# Antibody substitutions at the surface of a Roseovarius small protein

The target was a putative small protein from Roseovarius, possibly a single domain of it. Its site was a largely helical surface of mixed nonpolar and charged residues, and the binder was an antibody Fv. All structures and binding outcomes were predicted by computation; none was measured.

Target sequence: MTPRRISPQSLLSRIATLRRRHQDIDARITTEHQRPMPDMAMLKRLKQERLGLKDAIHVTRMMLGRIQPDTVRTG

Starting Fv: VH: QVQLVESGGGSVQPGRSLRLSCEASGFFFRYALMHWVRQPPGKGLEWVSSISFDGGDTAYADSVKGRFTISRDNARNSLYLQMNSLRLEDTAFYYCAKTSYFEGSNTFAIEYWGQGTLVTVSS VL: QSVLTQPPSASGTPGQRVTISCSGSSSIIGRYDIYWYQQLPGTAPKLLIYRNDNRPSGVPDRFSGSRSGTSASLAISGLRSEDEADYYCAALDISSGFHVVFGTGTKVTVL

Predicted complex (target, then binder):
Amino acid sequence: MTPRRISPQSLLSRIATLRRRHQDIDARITTEHQRPMPDMAMLKRLKQERLGLKDAIHVTRMMLGRIQPDTVRTG
Amino acid sequence: QVQLVESGGGSVQPGRSLRLSCEASGFFFRYALMHWVRQPPGKGLEWVSSISFDGGDTAYADSVKGRFTISRDNARNSLYLQMNSLRLEDTAFYYCAKTSYFEGSNTFAIEYWGQGTLVTVSS
Amino acid sequence: QSVLTQPPSASGTPGQRVTISCSGSSSIIGRYDIYWYQQLPGTAPKLLIYRNDNRPSGVPDRFSGSRSGTSASLAISGLRSEDEADYYCAALDISSGFHVVFGTGTKVTVL
């Protein structure tokens, strides 16, 4: 079976999904920081996930830019 | 700290199968672009396969297409390589590898490697 | 398929400068950034240079990279016995962002 080519629409959908998740993680970090006794282990895990999401978003945007350079706008 | 530990290597006869595993820690595996790279003893590096963070996109070297399958289990932080119809030329150390993004240079590269697992295919 | 070609070996005495070339076999890949890996005997490769001339934290400044067209060079100045290793260039294939092409490798010997 021949591998399918990656479509620009698929990459854009992935970026949108990853950004939504990043926003959710940001909100959870903010909420936990506002607690009287924040769970520092949870904050560490959330911040690590936020960092991983940033990497995934950027890798996906670079893939899109290499396929169709003039379709990538500032994010 | 990032750690990648490969396992599943061994000696097999041509035509048989092996499954390699790589256990990852120290980063959020589910968001990482992952690779298998092999090196025949005394020879150079050869890219084998890559998989996107969600598993939806895979790529293979022509020498292994149709015989090898890369997969991942993000709940277990594990990367796999299913190797079917093994040949003498598949004898190599197999490395699990992770791509990192370098923000200051706006690029990505394979940065972290495991120690490798040896696959020997011989009669 | 595209191949990155390196000399099979290079040598120098301690303190000398050694350069390793890396060139594309057909220029089909085009304007790719070049990466360099050092592999000490019995170990996994280590990222030495990324995007032609950048060093990761912890890599001494006596390692430098440069690029001209589809050709690149790694230079090791002030050669030391611990630099005796195999060196590989690498490039990313544009088509999917997943493909990696490794150079043929250069064994550096310190005389």

Numbering ran sequentially along each chain, without an antibody scheme. Binder residues are marked heavy-chain or light-chain, and their contact partners belong to the target. Substitutions were carried forward only where stated.

## The heavy-chain loops

Trial 1 introduced heavy-chain p.Phe28Thr/p.Phe108Trp. The first phenylalanine, in CDR-H1, lay against Gln48 and Glu49, and the second, in CDR-H3, against Met62. The variant's predicted interaction lost strength against the starting design. No reliable pose emerged, so the cost could not be assigned to either removing one ring or enlarging the other.

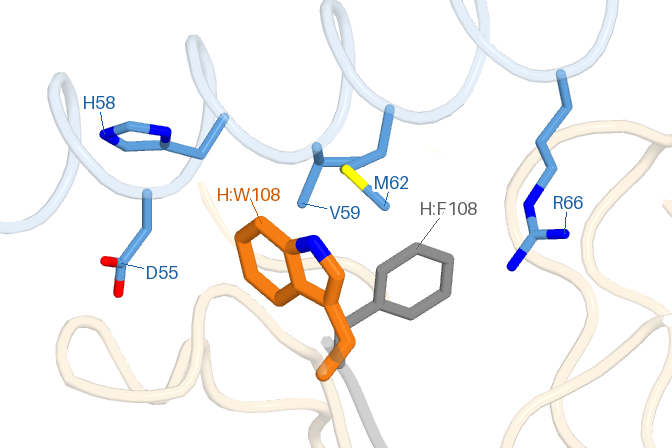
Heavy-chain p.Phe108Trp is shown with the old side chain gray, the new one orange, and target residues including His58, Val59 and Met62 blue. Here and below, any dashes link polar atoms that lie close in one sampled model; the text counts only contacts that most of the models share.

Trial 2 made heavy-chain p.Asp57Leu/p.Tyr101Trp. The CDR-H2 aspartate grazed Ile6, while the CDR-H3 tyrosine rested on Asp55 and His58, hydrogen-bonding to the latter. In the model, the pair appeared neutral. Leucine packed against Ile6 and Met63, and tryptophan kept the packing without the hydrogen bond, so gain and loss may have cancelled.

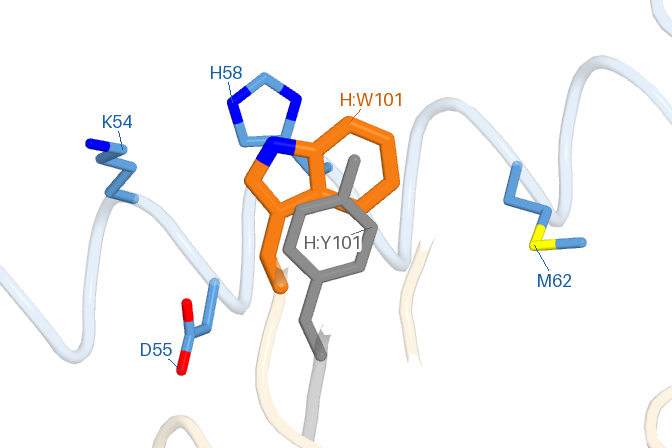
Heavy-chain p.Tyr101Trp is shown with target Lys54, Asp55, His58 and Met62.

Trial 3 combined heavy-chain p.Tyr31Asn with light-chain p.Leu92Arg. The CDR-H1 tyrosine covered Glu49, Gly52, Leu53 and Ala56 and hydrogen-bonded to Glu49; the CDR-L3 leucine had no persistent contact. With these substitutions, predicted binding appeared diminished. The variant could not be placed confidently. Asparagine was plausibly too short to cover that stretch of helix, although the arginine may also have contributed.

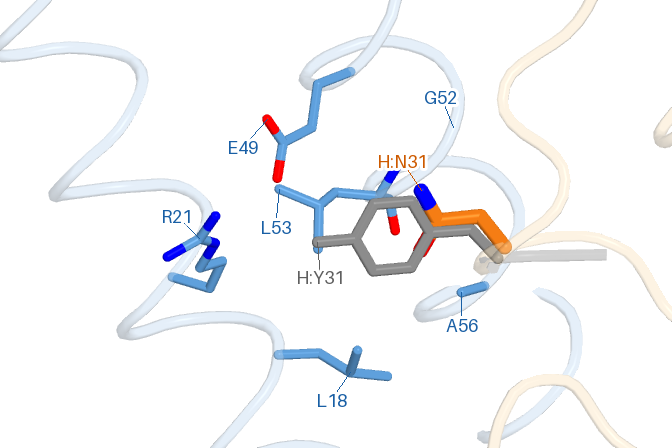
Heavy-chain p.Tyr31Asn is overlaid on the earlier pose beside target Glu49, Gly52, Leu53 and Ala56.

## CDR-H2 and the light-chain loops

Trial 4 made heavy-chain p.Asp54Trp, replacing a CDR-H2 aspartate that only brushed Arg14. The substitution improved predicted affinity and was carried forward. Tryptophan packed against Arg14, probably because a broad aromatic face suits arginine's flat, cationic end. The pose shifted: light-chain Asp33 formed a salt bridge with Arg66, light-chain Ile94 reached Met63, and heavy-chain Tyr101 lost its hydrogen bond to His58.

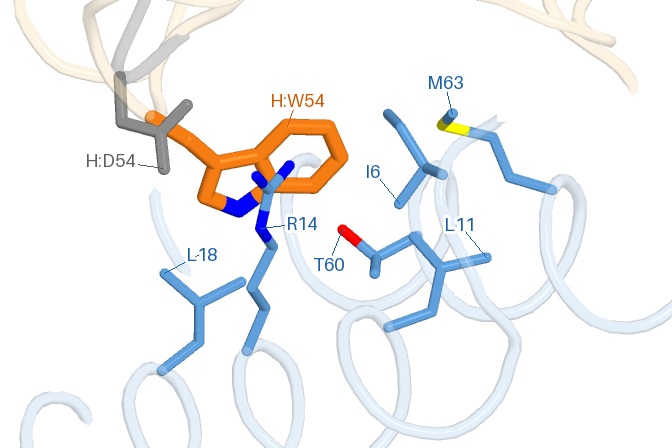
Heavy-chain p.Asp54Trp is shown with target Leu11, Arg14, Leu18 and Met63.

Trial 5 paired heavy-chain p.Phe53His, in CDR-H2, with light-chain p.Phe98Leu, in CDR-L3. The phenylalanines touched Ala56 and Met63, respectively. The modelled interaction gained greatly in strength, and the variant became the running best. Both new residues kept those partners as the pose shifted again. Heavy-chain Phe28, Leu33 and Trp54 gained packing against Arg45, Val59 and Leu11, respectively, while salt bridges from heavy-chain Asp57 to Arg14 and light-chain Asp33 to Arg66 disappeared. The smaller side chains may together have let the surfaces fit more closely.

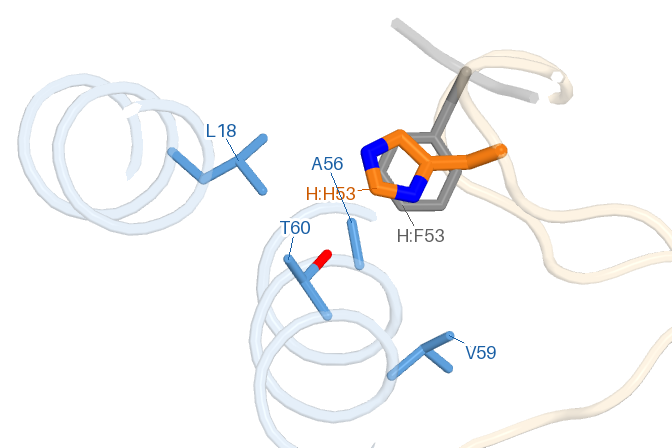
Heavy-chain p.Phe53His is shown with target Leu18, Ala56, Val59 and Thr60.

Trial 6 introduced light-chain p.Gly97Tyr at a CDR-L3 position lacking stable contact. In the prediction, it appeared to compromise binding severely. Tyrosine reached Met63, but light-chain Leu98 lost that partner, light-chain Leu92 lost Met62, and heavy-chain Leu33 lost Val59. The bulky ring probably displaced more useful packing than it supplied.

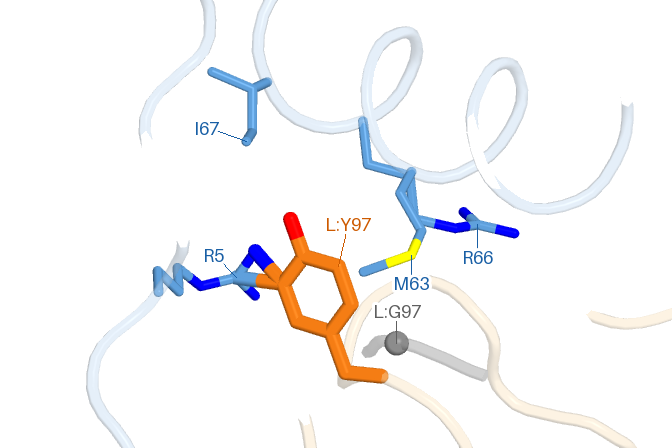
Light-chain p.Gly97Tyr is shown with target Arg5, Met63, Arg66 and Ile67.

Trial 7 made light-chain p.Asp33Gly/p.Ile94Trp. The CDR-L1 aspartate no longer had a steady partner, and the CDR-L3 isoleucine lay against Met62. With both present, computed binding appeared enhanced, and the pair was retained. Tryptophan stayed on Met62, and glycine made no lasting contact. Heavy-chain Tyr101 reached Lys54 and regained its His58 hydrogen bond, while light-chain Leu92 left Met62. Broader coverage of the methionine may have helped, but neither substitution was tested alone.

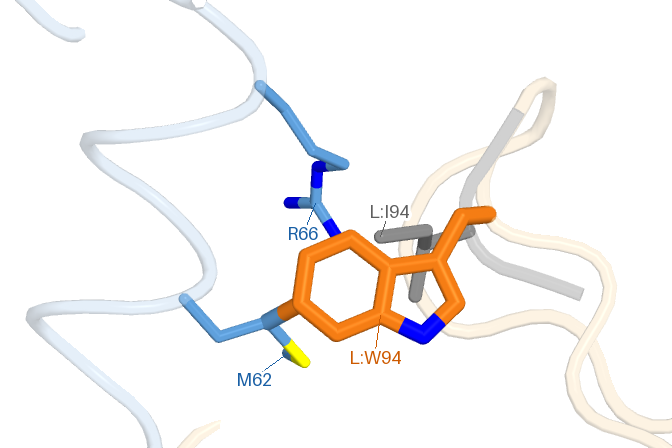
Light-chain p.Ile94Trp is shown with target Met62 and Arg66.

## The surface around target Met62 and Ile6

Trial 8 combined heavy-chain p.Phe108Ile with light-chain p.Gly97Leu. The phenylalanine contacted His58, Val59 and Met62, and the glycine skimmed Arg66. The predicted interaction kept about the strength of the running best. Isoleucine held Val59 and Met62, and leucine met Met62 and Met63. That added packing was perhaps offset as light-chain Trp94 lost Met62 and heavy-chain Tyr101 lost its His58 hydrogen bond.

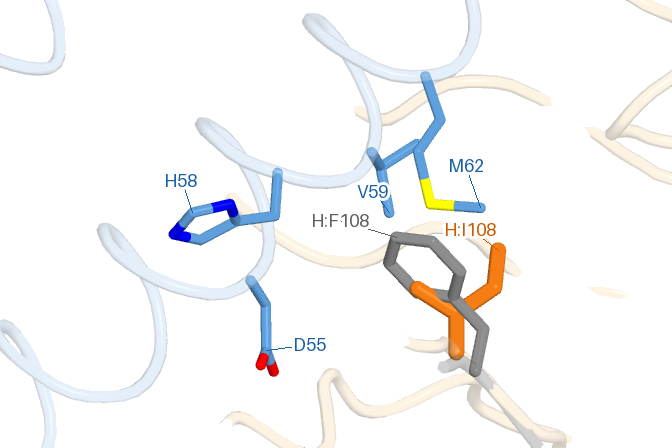
Heavy-chain p.Phe108Ile is shown with target Asp55, His58, Val59 and Met62.

Trial 9 joined heavy-chain p.Gly56Asp to light-chain p.Trp94Pro. The CDR-H2 glycine grazed Ile6, and the tryptophan rested on Met62. In the model, the pair appeared to compromise binding. Aspartate packed against Ile6 and formed a salt bridge with Arg14, whereas proline only brushed Arg66. Heavy-chain Trp54 exchanged Leu11 and Met63 for Leu18, and light-chain Ser96 gained a backbone hydrogen bond to Arg66. The new polar contacts apparently did not repay the disturbed packing.

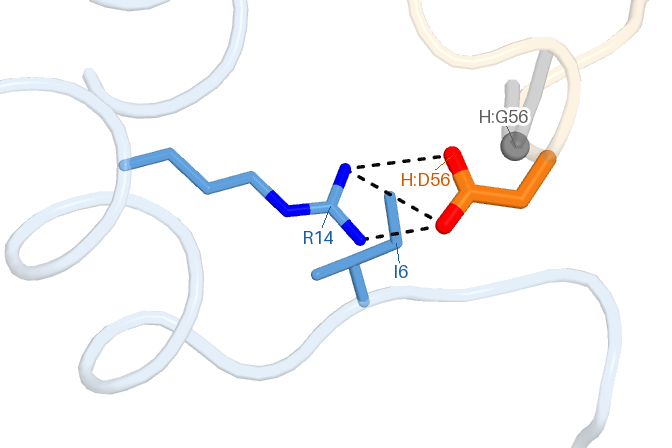
Heavy-chain p.Gly56Asp is shown with target Ile6 and Arg14.

Trial 10 combined heavy-chain p.Phe108Ile with light-chain p.Trp94Pro, removing two aromatic residues from Met62; the phenylalanine also touched His58 and Val59. With this combination, predicted binding appeared essentially unaffected. Isoleucine kept Val59 and Met62, and proline skimmed Arg66. Heavy-chain Asp57 lost a salt bridge with Arg66, and heavy-chain Glu103 its packing against Lys54. Comparison with trial 9 suggested that the aspartate introduced there was costly, or that isoleucine compensated for proline here.

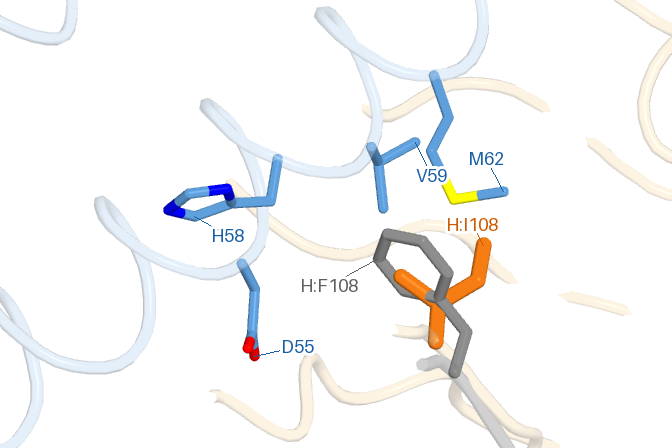
Heavy-chain p.Phe108Ile is drawn beside target His58, Val59 and Met62.

Trial 11 made heavy-chain p.Asp57Ile/p.Phe108Ile. The aspartate lay against Ile6 and Met63 and formed a salt bridge with Arg66; the phenylalanine contacted His58, Val59 and Met62. The pair improved predicted affinity and was carried forward. The first isoleucine kept Ile6, and the second Val59 and Met62. Light-chain Trp94 gained Met63 packing and a backbone hydrogen bond to Arg66, although heavy-chain Tyr101 lost its His58 hydrogen bond and heavy-chain Glu103 its Lys54 packing. Better seating of CDR-L3 may have explained the gain, which could not be credited to either substitution alone.

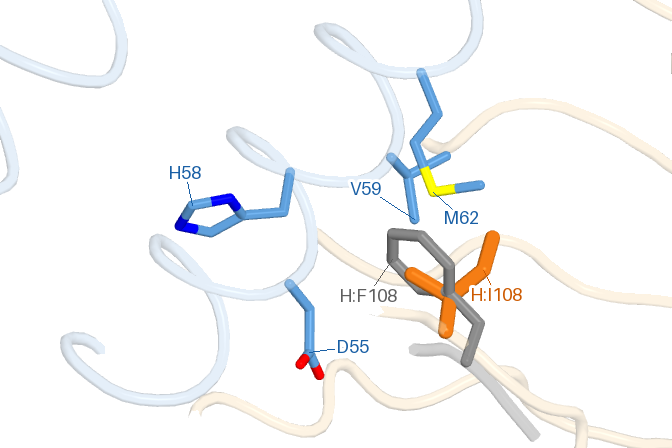
Heavy-chain p.Phe108Ile is drawn among target Asp55, His58, Val59 and Met62.

## CDR-H1 and the light-chain rim

Trial 12 paired heavy-chain p.Tyr31Glu with light-chain p.Arg51Ser. The tyrosine covered Leu18, Glu49, Gly52, Leu53 and Ala56 and hydrogen-bonded to Glu49; the CDR-L2 arginine had no consistent contact. The modelled interaction lost much strength against the running best, and no dependable pose resulted. Loss of the ring was a likely cause, perhaps compounded by negative charge near target Glu49.

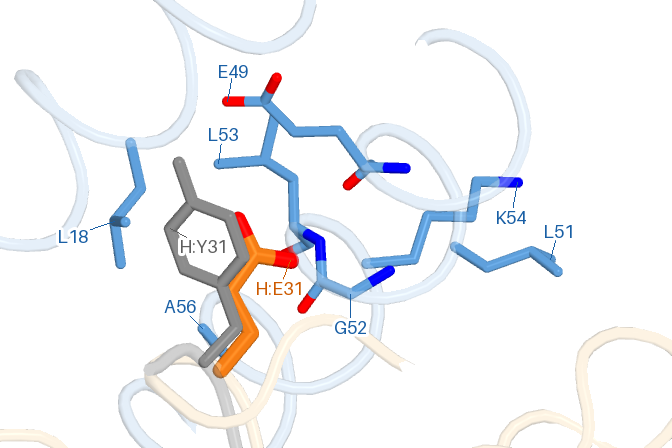
Heavy-chain p.Tyr31Glu is overlaid on the earlier pose beside target Leu18, Glu49, Gly52 and Leu53.

Trial 13 combined heavy-chain p.Tyr31Pro with light-chain p.Arg31Gln. The tyrosine had the same partners, while the CDR-L1 arginine lightly touched Gly65, Pro69, Val72 and Thr74. In the prediction, the pair appeared to compromise binding severely. The pose was uncertain, but proline could supply neither an aromatic face nor a hydroxyl. Trials 3, 12 and 13 thus all implicated the tyrosine, though none isolated it.

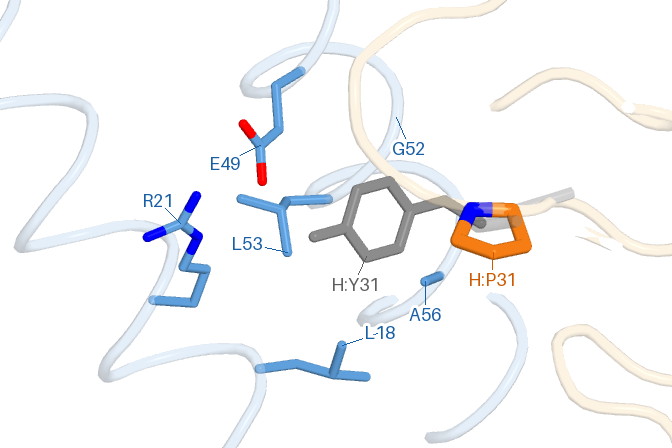
Heavy-chain p.Tyr31Pro is overlaid on the earlier pose beside target Glu49, Gly52, Leu53 and Ala56.

Trial 14 made heavy-chain p.Phe28Glu/p.His53Met. The phenylalanine lay along Arg45, Gln48 and Glu49, and the histidine against Arg14 and Ala56. With these substitutions, computed binding appeared greatly diminished. No trustworthy pose was available to explain this. As in trial 1, removing the CDR-H1 phenylalanine may have cost packing along those long target side chains, but the methionine's share remained unknown.

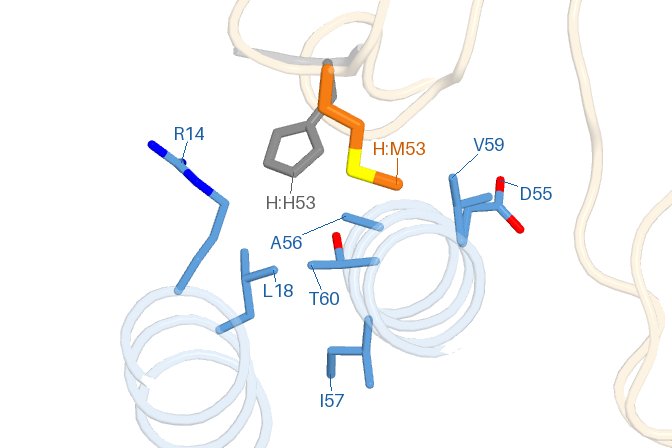
Heavy-chain p.His53Met is overlaid on the earlier pose beside target Arg14, Leu18 and Ala56.

Trial 15 introduced light-chain p.Ser95Gly, where the CDR-L3 serine grazed Arg66. It left predicted affinity about as it was. Glycine made the same glancing contact, and light-chain Trp94 lost its backbone hydrogen bond to Arg66, suggesting that this bond contributed little.

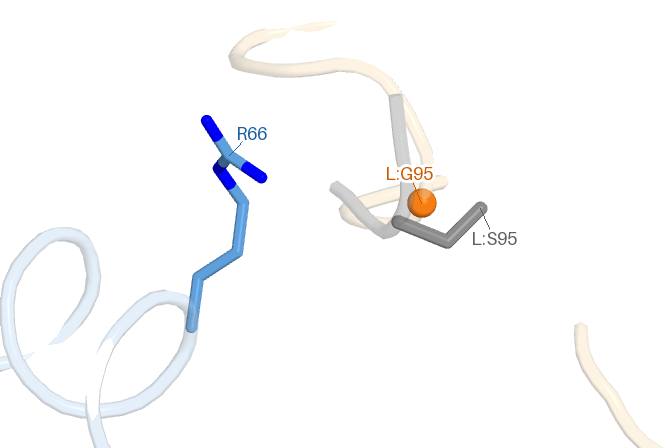
Light-chain p.Ser95Gly is shown with target Arg66.

## The interface as a whole

The overall best design came from trial 11 and was predicted to bind far better than the start. It carried heavy-chain p.Phe53His/p.Asp54Trp/p.Asp57Ile/p.Phe108Ile and light-chain p.Asp33Gly/p.Ile94Trp/p.Phe98Leu.

Final Fv: VH: QVQLVESGGGSVQPGRSLRLSCEASGFFFRYALMHWVRQPPGKGLEWVSSISHWGGITAYADSVKGRFTISRDNARNSLYLQMNSLRLEDTAFYYCAKTSYFEGSNTIAIEYWGQGTLVTVSS VL: QSVLTQPPSASGTPGQRVTISCSGSSSIIGRYGIYWYQQLPGTAPKLLIYRNDNRPSGVPDRFSGSRSGTSASLAISGLRSEDEADYYCAALDWSSGLHVVFGTGTKVTVL

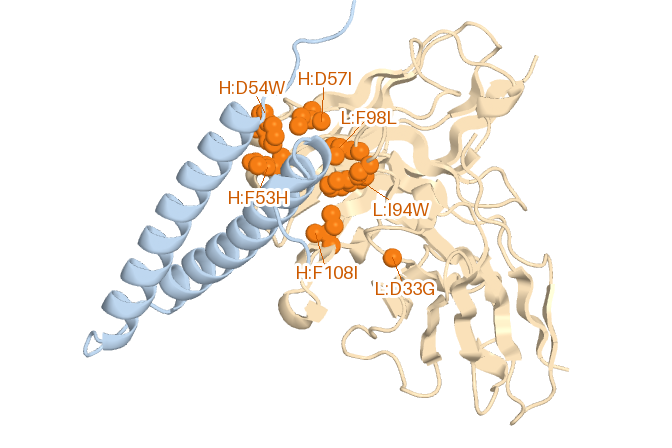
The final complex is shown with the target pale blue, the binder pale orange, and side chains differing from the start as orange spheres.

The predictions favored aromatic residues at heavy-chain positions 28 and 31, along the target helix from Arg45 to Ala56, and tryptophan at heavy-chain 54, against Leu11, Arg14 and Met63. Around target Ile6, Val59, Met62 and Met63 they favored nonpolar packing from heavy-chain Leu33, Ile57 and Ile108 and light-chain Tyr32, Trp94 and Leu98. Heavy-chain His53 and light-chain Leu98 were jointly preferred to phenylalanines. Heavy-chain Tyr101 covered Lys54, Asp55 and His58, flanked by untested salt bridges from heavy-chain Lys98 to Asp55 and heavy-chain Glu103 to Lys54. The predictions disfavored variants that removed the aromatic residues at heavy-chain 28 or 31, placed tyrosine at light-chain 97, or traded established packing for a new salt bridge.